# Substitutions in a minibinder against a DUF4265 protein

A lone phenylalanine stands among the serines and aspartates near the N terminus of the target, a DUF4265 domain-containing protein from Spongiibacteraceae. An 88-residue minibinder was modelled against this region and changed one substitution at a time, each made on the running best and compared with it. All structures and binding outcomes here were computed, and none came from measurement.

Target sequence: MSSDDFSATETRIELLAGIHPSNRQPIFEQVLVTPTDTEDQYKLLKSPLFVRGVAAQDVVSLQKASRGRFDVVSRSGVLALRVFFKSPDPDLETQLSAEMEKLGGSLDIQSERALAYSIHFGVGFSSIEGLISQWIGDKQVQWNYGNVYDPKTGEPLNWWQDMLNA

Starting binder: GKKIKLTIDLDKDKIEVEYEGLKIKNKDEGVDVTVKKKGNKITIVIEKEEDDVHIIIKLHFLDDDNIQVEIFIKKGNVINIFKFKLKR

A model of the two together, with the target as the first chain:
């Protein structure tokens, strides 16, 4: 049997998420994307759970032989917000997801002990952090932004300042 | 986006994949192919380390005339998945 030209139904890129502390091997995360009109550039469809410095609807350049390293070509204004539980908490997941949806956000990735959300920076950092503090401030739950701080230097990326001035 | 051409004739030991300018045949040097049959499903795994290519082809024979095909192709850090039905 044979097939004629068929188009891909799904594209993912494998991005470097970190280095395992015990065996020092790279850790990769597969991220759902759509190709762009530019070769080797991909638009993320979901905010990653582990890969830092990028969020949904950003466009990245995936260098050949990069072993999962990438450059951000353009930013969408989406904040990647990740929540990590010590133990599964389906009630909190449900309640937090509903509150994020009210602010126009979405749940992009759900696993047993981790959530990745997308929410536009235009909602306001104070509003987002107030919501998070209300629901998880007293719990054994950790959260952070995935794309606010440079993973190498720890300094703010400040891309939202450029968008406010536009 | 990405396109694929697939030719499979297991009676003639013929497996050919064309993807992004690569033409991979099961008898080419450096190409490893594994075929597993279970009931009405066939899984073909193709690896070519030189090009950093890993392909998994799943054929689900729905009936004598219809085959559901799912192809996973990983080349480097890029993964494309194809799903389609073939009719004889």
């Amino acid at each position: 049997m044979s097939s004629d030209d068929f188009s891909a139904t799904e594209t993912r890129i494998e991005l470097l998420a970190g280095i395992h502390p015990s065996n020092r091997q790279p850790i990769f995360e597969q991220v759902l994307v759509t190709p762009t009109d530019t070769e080797d550039q991909y638009k993320l469809l979901k905010s990653p759970l582990f890969v830092r410095g990028v969020a949904a609807q950003d466009v990245v350049s995936l260098q050949k032989a990069s072993r999962g390293r990438f450059d951000v070509v353009s930013r969408s204004g989406v904040l990647a917000l990740r929540v990590f539980f010590k133990s599964p908490d389906p009630d909190l997941e449900t309640q937090l997801s509903a509150e994020m949806e009210k602010l126009g956000g979405s749940l992009d990735i759900q696993s047993e002990r981790a959530l990745a959300y997308s929410i536009h920076f235009g909602v306001g950092f104070s509003s987002i952090e107030g919501l998070i503090s209300q629901w998880i401030g007293d719990k054994q739950v950790q959260w952070n932004y995935g794309n606010v701080y440079d993973p190498k230097t720890g300094e703010p990326l400040n891309w939202w300042q450029d968008m406010l001035n536009a | 986006g990405k396109k694929i051409k697939l030719t499979i004739d297991l009676d003639k030991d013929k497996i050919e994949v064309e993807y992004e300018g690569l033409k991979i045949k099961n008898k080419d040097e450096g190409v490893d192919v594994t075929v597993k049959k279970k009931g009405n499903k066939i899984t073909i795994v193709i690896e070519k380390e030189e090009d950093d290519v890993h392909i998994i082809i799943k054929l689900h024979f729905l009936d004598d005339d219809n085959i559901q095909v799912e192809i996973f192709i990983k080349k480097g850090n890029v993964i494309n998945i194809f799903k389609f039905k073939l009719k004889r």

In the starting model, the binder met the target mainly through backbone hydrogen bonds, as neighbouring strands do in a β-sheet. Binder strand 1 and the loop before it ran along target M1 to A8. Binder strand 8 and its preceding loop followed target T9 to E14, where binder K74 added a salt bridge to the glutamate.

## Trial 1: I81F

Binder I81, on strand 8, made backbone hydrogen bonds with target T9 and E10 and rested against E10. The I81F variant's predicted grip on the target was far looser than before.

The variant could not be placed on the target with confidence, so its contacts are unknown. Isoleucine branches at its β carbon and favors extended strands, and the larger ring may have fitted this paired segment poorly. The starting design remained the running best.

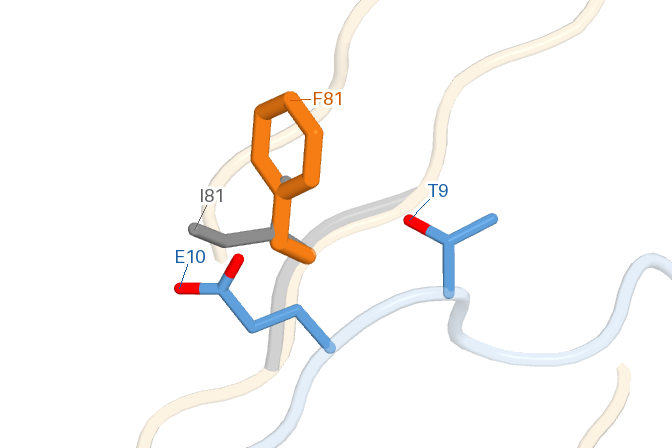
I81F near target T9 and E10, with the variant laid onto the earlier pose, the old side chain in gray, the new one in orange and target residues in blue. Only one of the repeated predictions is pictured each time, with dashes for its possible hydrogen bonds; the discussion ignores those that don't recur across predictions.

## Trial 2: I4V

Binder I4, on strand 1, paired its backbone with that of target F6. Predicted binding after I4V was stronger.

Valine made the same pairing, so the contacts did not explain the gain. It keeps the β branch while shedding a carbon, which perhaps eased local packing. I4V was carried forward.

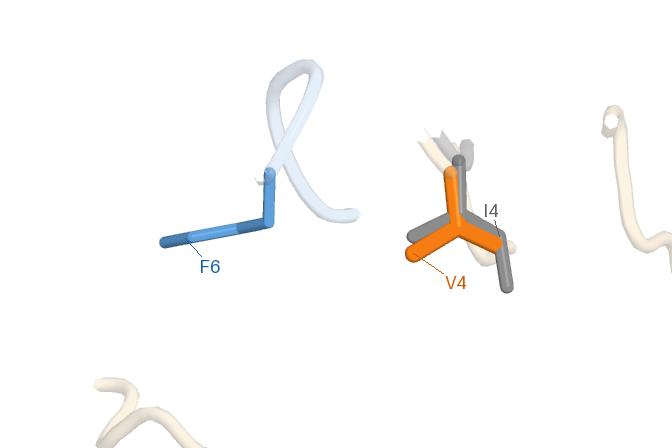
I4V beside target F6.

## Trial 3: L6I

Further along strand 1, binder L6 hydrogen-bonded through its backbone to target S3. With L6I, the design was predicted to bind about as tightly as the running best.

Isoleucine preserved those bonds. Because they came from the main chain, exchanging aliphatic side chains of equal size probably mattered little in this arrangement. Leucine stayed.

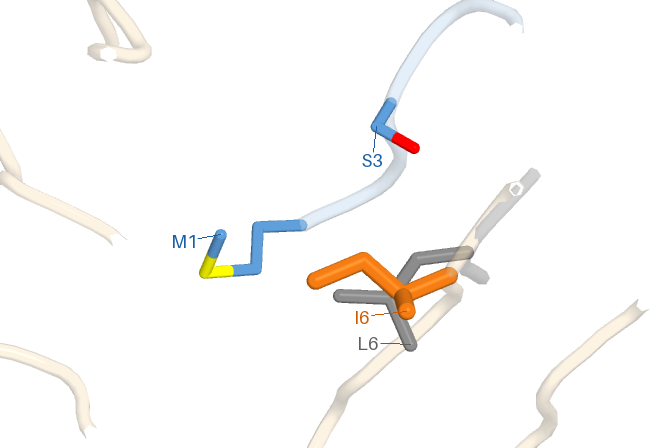
L6I with target M1 and S3.

## Trial 4: N80K

Binder N80, on strand 8, lay against target A8 and hydrogen-bonded to target T11. The N80K variant's modelled grip was much looser than before.

Lysine still reached both residues, but other contacts disappeared: binder T7 with target S2, binder I8 with target M1, and binder V78 with target Y42. A long, charged side chain in place of a compact amide may have disturbed the seating of both strands. The substitution was dropped.

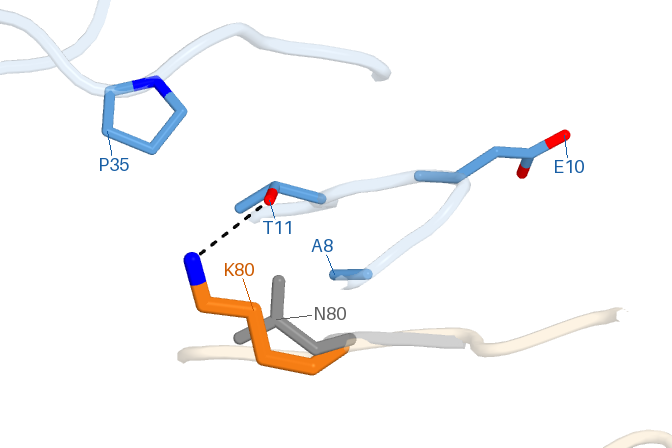
N80K among target A8, E10, T11 and P35.

## Trial 5: V69T

Binder V69, on strand 7, only grazed target M1. Computed binding after V69T was essentially the same.

Threonine, similar in shape but polar, had no lasting contact with the target, and binder L59 also came away from target M1. These contacts with the terminal methionine apparently contributed little. Valine was retained.

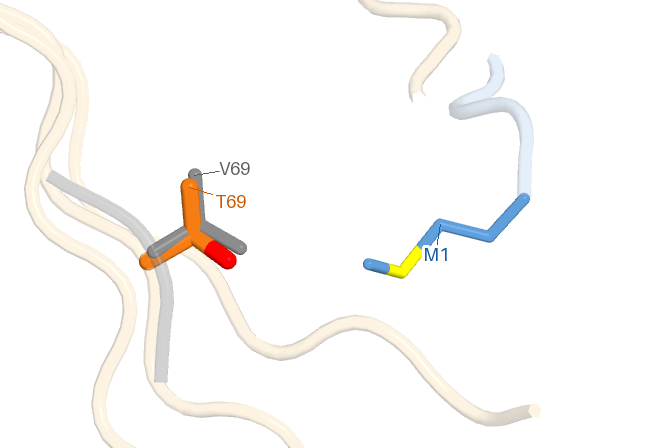
V69T near target M1.

## Trial 6: N77H

Binder N77, in the loop before strand 8, paired with the backbone of target E14 and made further hydrogen bonds to E14 and to the backbone of target G68. N77H gave a design expected to bind about as tightly as the running best.

Histidine kept the pairing and a hydrogen bond to target E14. It gave up the side-chain bonds to the target backbone but settled against target F28, R67 and G68. The added packing may have offset the lost bonds. Asparagine stayed.

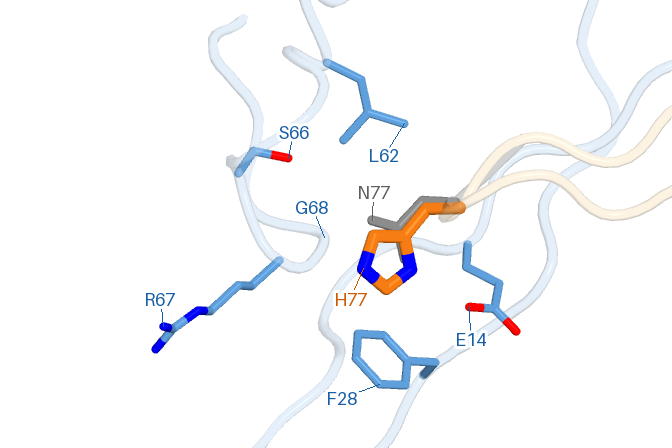
N77H with target E14, F28, R67 and G68 among its neighbours.

## Trial 7: I8E

Binder I8, on strand 1, paired with the backbone of target M1 and also leaned against that residue. The I8E variant's predicted grip was tighter than before.

Glutamate paired with target S2 instead. Binder L6 likewise moved from target S3 to D4 and gained contact with target F6, while binder T7 hydrogen-bonded to target S3. The register, meaning which residues face each other across paired strands, had shifted by one. A charged side chain probably suited the polar serine better than the greasy methionine, favoring the new alignment. I8E joined I4V in the running best.

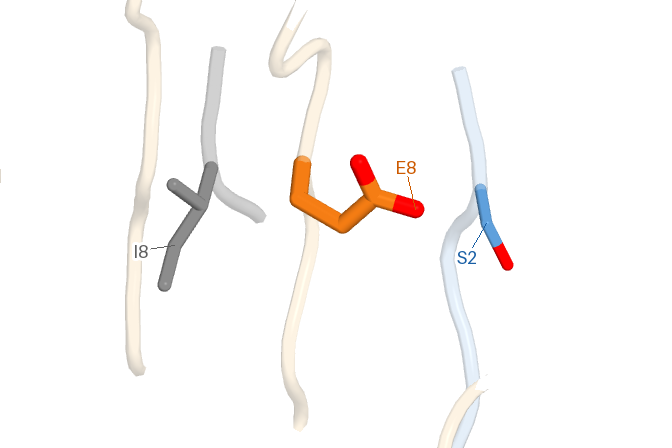
I8E beside target S2, with the old binder laid onto the new pose.

## Trial 8: K3E

Binder K3, at the start of strand 1, now lay against target F6. Predicted binding after K3E was about the same.

Glutamate maintained that contact, although it sat near the like charge of target D5. Either side chain can offer methylene groups to a ring, and that may have counted for more than charge here. Lysine was kept.

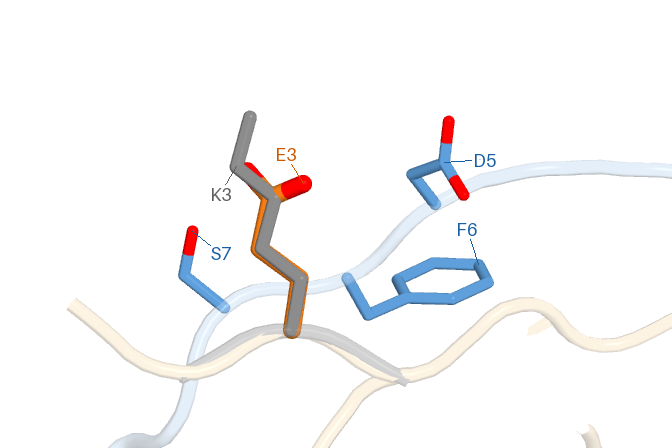
K3E with target D5, F6 and S7.

## Trial 9: F84L

Binder F84, on strand 8, also touched target F6. F84L produced a looser predicted binder than the running best.

Leucine still reached target F6, but binder L6 lost its contact with that residue and slipped back from target D4 to S3. The aromatic side chain probably supported the target phenylalanine better than the smaller leucine could. F84L was set aside.

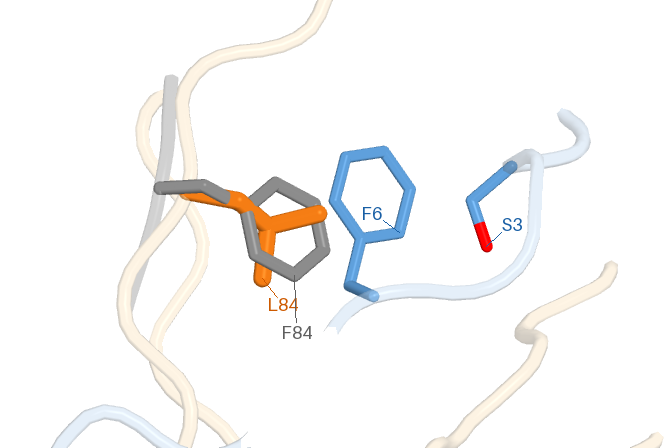
F84L near target S3 and F6.

## Trial 10: L6F

In the running best, binder L6 paired with target D4 and rested against target F6. The L6F variant's modelled grip was tighter than before.

The new phenylalanine had the same partners. Its broad ring plausibly covered more of target F6, improving a contact that already existed in the shifted register. L6F was carried forward with I4V and I8E, so both chains now had a phenylalanine at position 6.

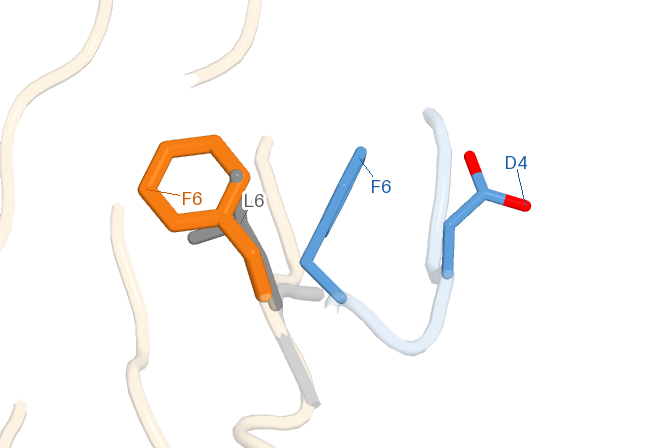
L6F on the binder, with target D4 and F6.

## Trial 11: F6M

Binder F6 contacted target F6 while its backbone bonded to target D4. Computed binding after F6M was weaker.

Methionine lay against target M1 and paired with target S3, and binder E8 returned to target M1. This was the original register. A flexible hydrophobic chain seemed unable to hold the shifted alignment as well as a flat ring, and the phenylalanine stayed.

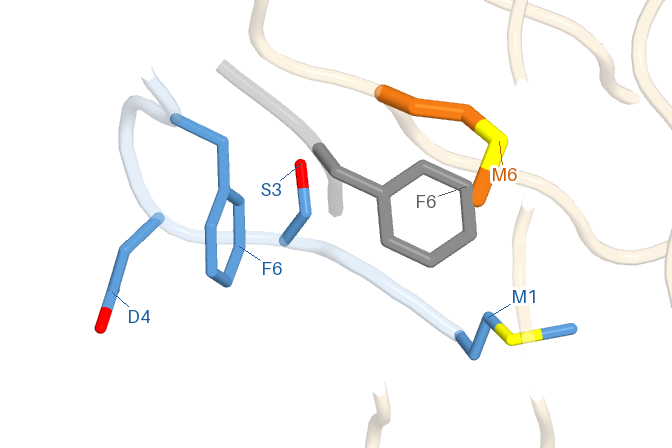
F6M on the binder, with target M1, S3, D4 and F6.

## Trial 12: F84D

Binder F84 still met target F6 from strand 8. With F84D, the design was predicted to bind more loosely than the running best.

Aspartate remained in contact with target F6, and binder V69 and I71 came against that residue as binder K3 left it. A carboxylate is a poor partner for a nonpolar ring. Since leucine had also fallen short, the likely preference here was for a large aromatic surface. F84D was not kept.

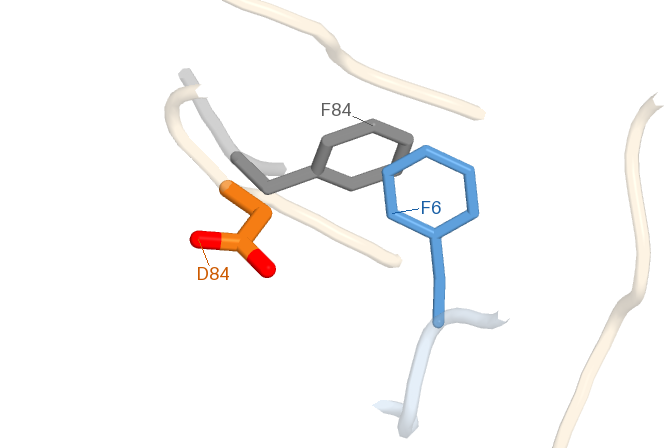
F84D beside target F6.

## Trial 13: F6I

This substitution again replaced binder F6, the backbone partner of target D4 and neighbour of target F6. The F6I variant's predicted grip was looser than before.

Isoleucine bonded to target S3, and strand 1 reverted to its original register. Isoleucine had matched leucine in trial 3, but neither matched phenylalanine, which suggests that the ring offered more than hydrophobicity alone. The running best was unchanged.

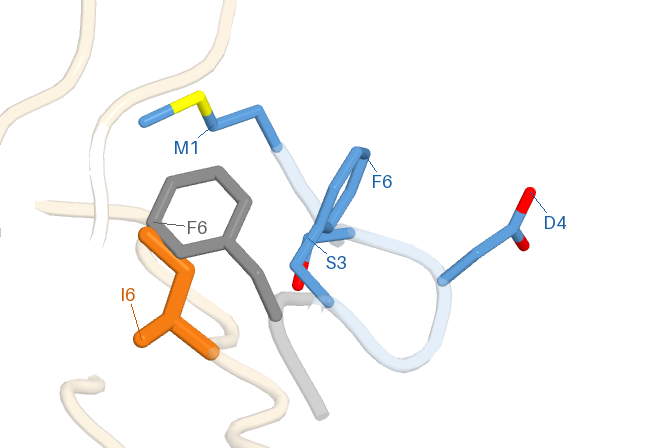
F6I on the binder, with target M1, S3, D4 and F6.

## Trial 14: E8I

Binder E8 now hydrogen-bonded to target S2 through both backbone and side chain. Predicted binding after E8I, which restored the starting residue, was far weaker.

Isoleucine paired with target M1, and binder F6 left target D4 and F6 for M1 and S3. The binder's ring therefore appeared to need the glutamate to line it up with the target's ring. Glutamate was retained.

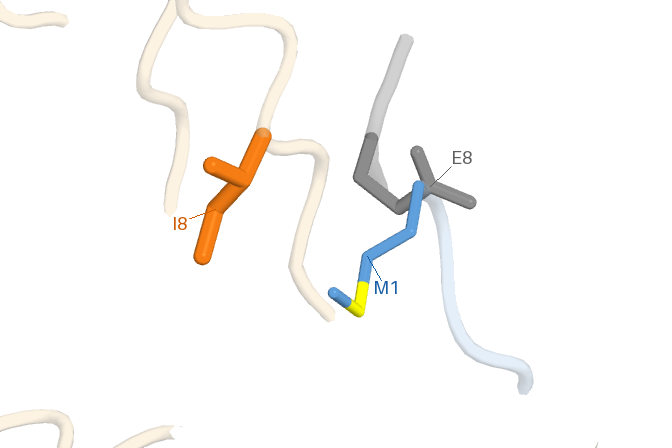
E8I beside target M1, with the old binder laid onto the new pose.

## Trial 15: N77D

Binder N77 hydrogen-bonded to target E14 and G68 and lay against target E14 and R67. N77D yielded a design expected to bind far more loosely than the running best.

Aspartate kept the backbone pairing and the bond to target G68, and even formed a salt bridge with target R67. However, it lost the side-chain hydrogen bonds to target E14 and put a negative charge beside it. Asparagine and histidine can both donate a hydrogen bond, whereas charged aspartate cannot, so repulsion and the missing donor probably outweighed the salt bridge. N77D was discarded.

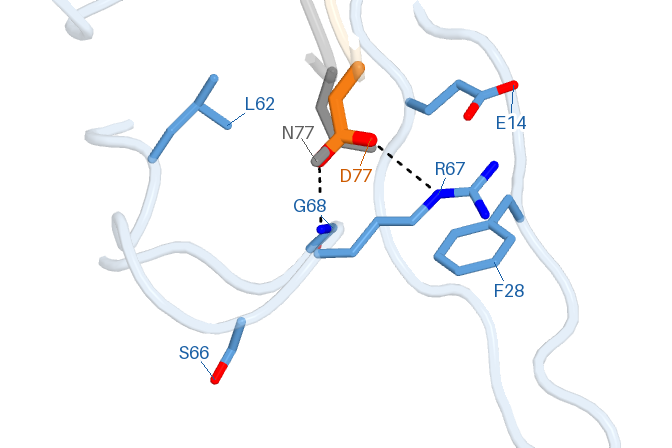
N77D with target E14, R67 and G68 among its neighbours.

## Trial 16: V78F

Binder V78, at the start of strand 8, sat against target Y42. The V78F variant's computed grip was much looser than before.

The ring touched target I13 and L62 as well as Y42, yet binder F6 lost target F6 and fell back to pairing with target S3. Extra bulk may have changed how the binder sat, gaining local contact at the expense of strand 1. Valine stayed.

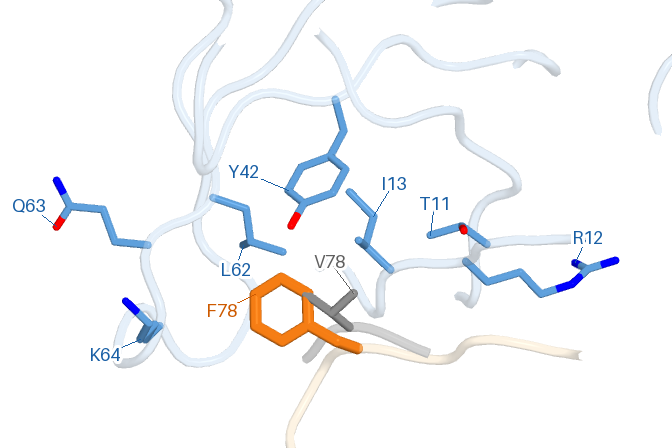
V78F in a view that includes target I13, Y42 and L62.

## Trial 17: D9F

Binder D9, on strand 1, lay alongside target M1. Modelled binding after D9F was weaker.

Phenylalanine found no stable partner on the target, and the hydrogen bonds from binder F6, T7 and E8 to target D4, S3 and S2 were lost. A small polar residue may help this end of the strand stay aligned, though the contacts did not show how. Aspartate was kept.

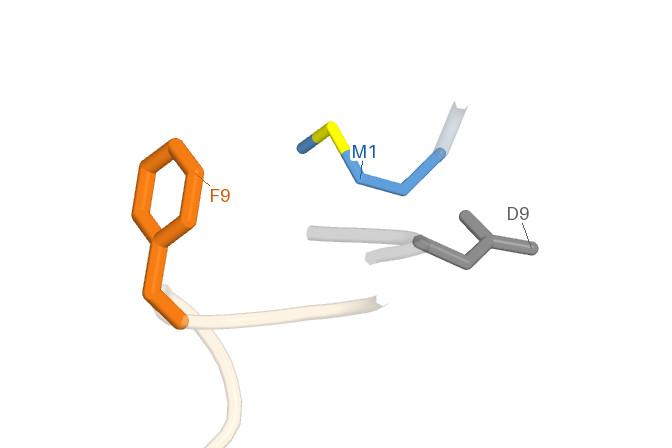
D9F near target M1, with the old binder laid onto the new pose.

## Trial 18: E8Y

Binder E8 held target S2 by backbone and side-chain hydrogen bonds. E8Y gave a looser predicted binder than the running best.

Tyrosine paired with target M1 and rested against it, while binder F6 parted from target F6. Like isoleucine, tyrosine offers nonpolar surface, which probably favored the methionine and with it the original register. E8Y was not carried forward.

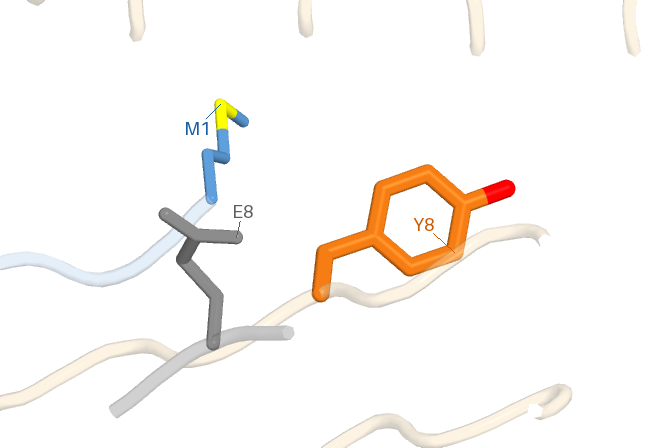
E8Y beside target M1, with the old binder laid onto the new pose.

## The final design: I4V, L6F and I8E

The best design overall was the one reached in trial 10. It was predicted to bind far more strongly than the starting binder, and its interface was modelled with confidence.

Final binder: GKKVKFTEDLDKDKIEVEYEGLKIKNKDEGVDVTVKKKGNKITIVIEKEEDDVHIIIKLHFLDDDNIQVEIFIKKGNVINIFKFKLKR

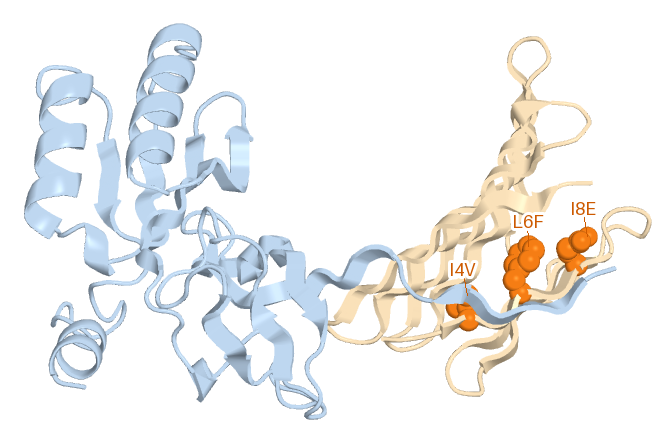
The whole final complex, with the target in pale blue, the binder in pale orange and the side chains changed by I4V, L6F and I8E as orange spheres.

## What this target wants from a binder

The predictions favored backbone pairing along the target's N-terminal stretch, with aromatic side chains at binder positions 6 and 84 against target F6. Glutamate at binder position 8 appeared to set the register by engaging target S2. Nearby on the binder, valine was preferred to isoleucine at position 4, and aspartate to phenylalanine at position 9.

Around binder strand 8, the predictions favored a hydrogen-bond donor at position 77 facing target E14, a compact valine at 78 against target Y42, asparagine at 80 by target T11, and isoleucine at 81 by target E10. The salt bridge from binder K74 and the pairing of binder I79 with target R12 persisted but were never tested. Binder positions 3 and 69 tolerated the substitutions tried.

The binder changes to avoid, by these predictions, were a negative charge at 77, lysine at 80, phenylalanine at 9, 78 or 81, a largely nonpolar residue at 8, and loss of the ring at 6 or 84. A new local contact was no guarantee of stronger predicted binding, especially when strand 1 slipped out of its favored register.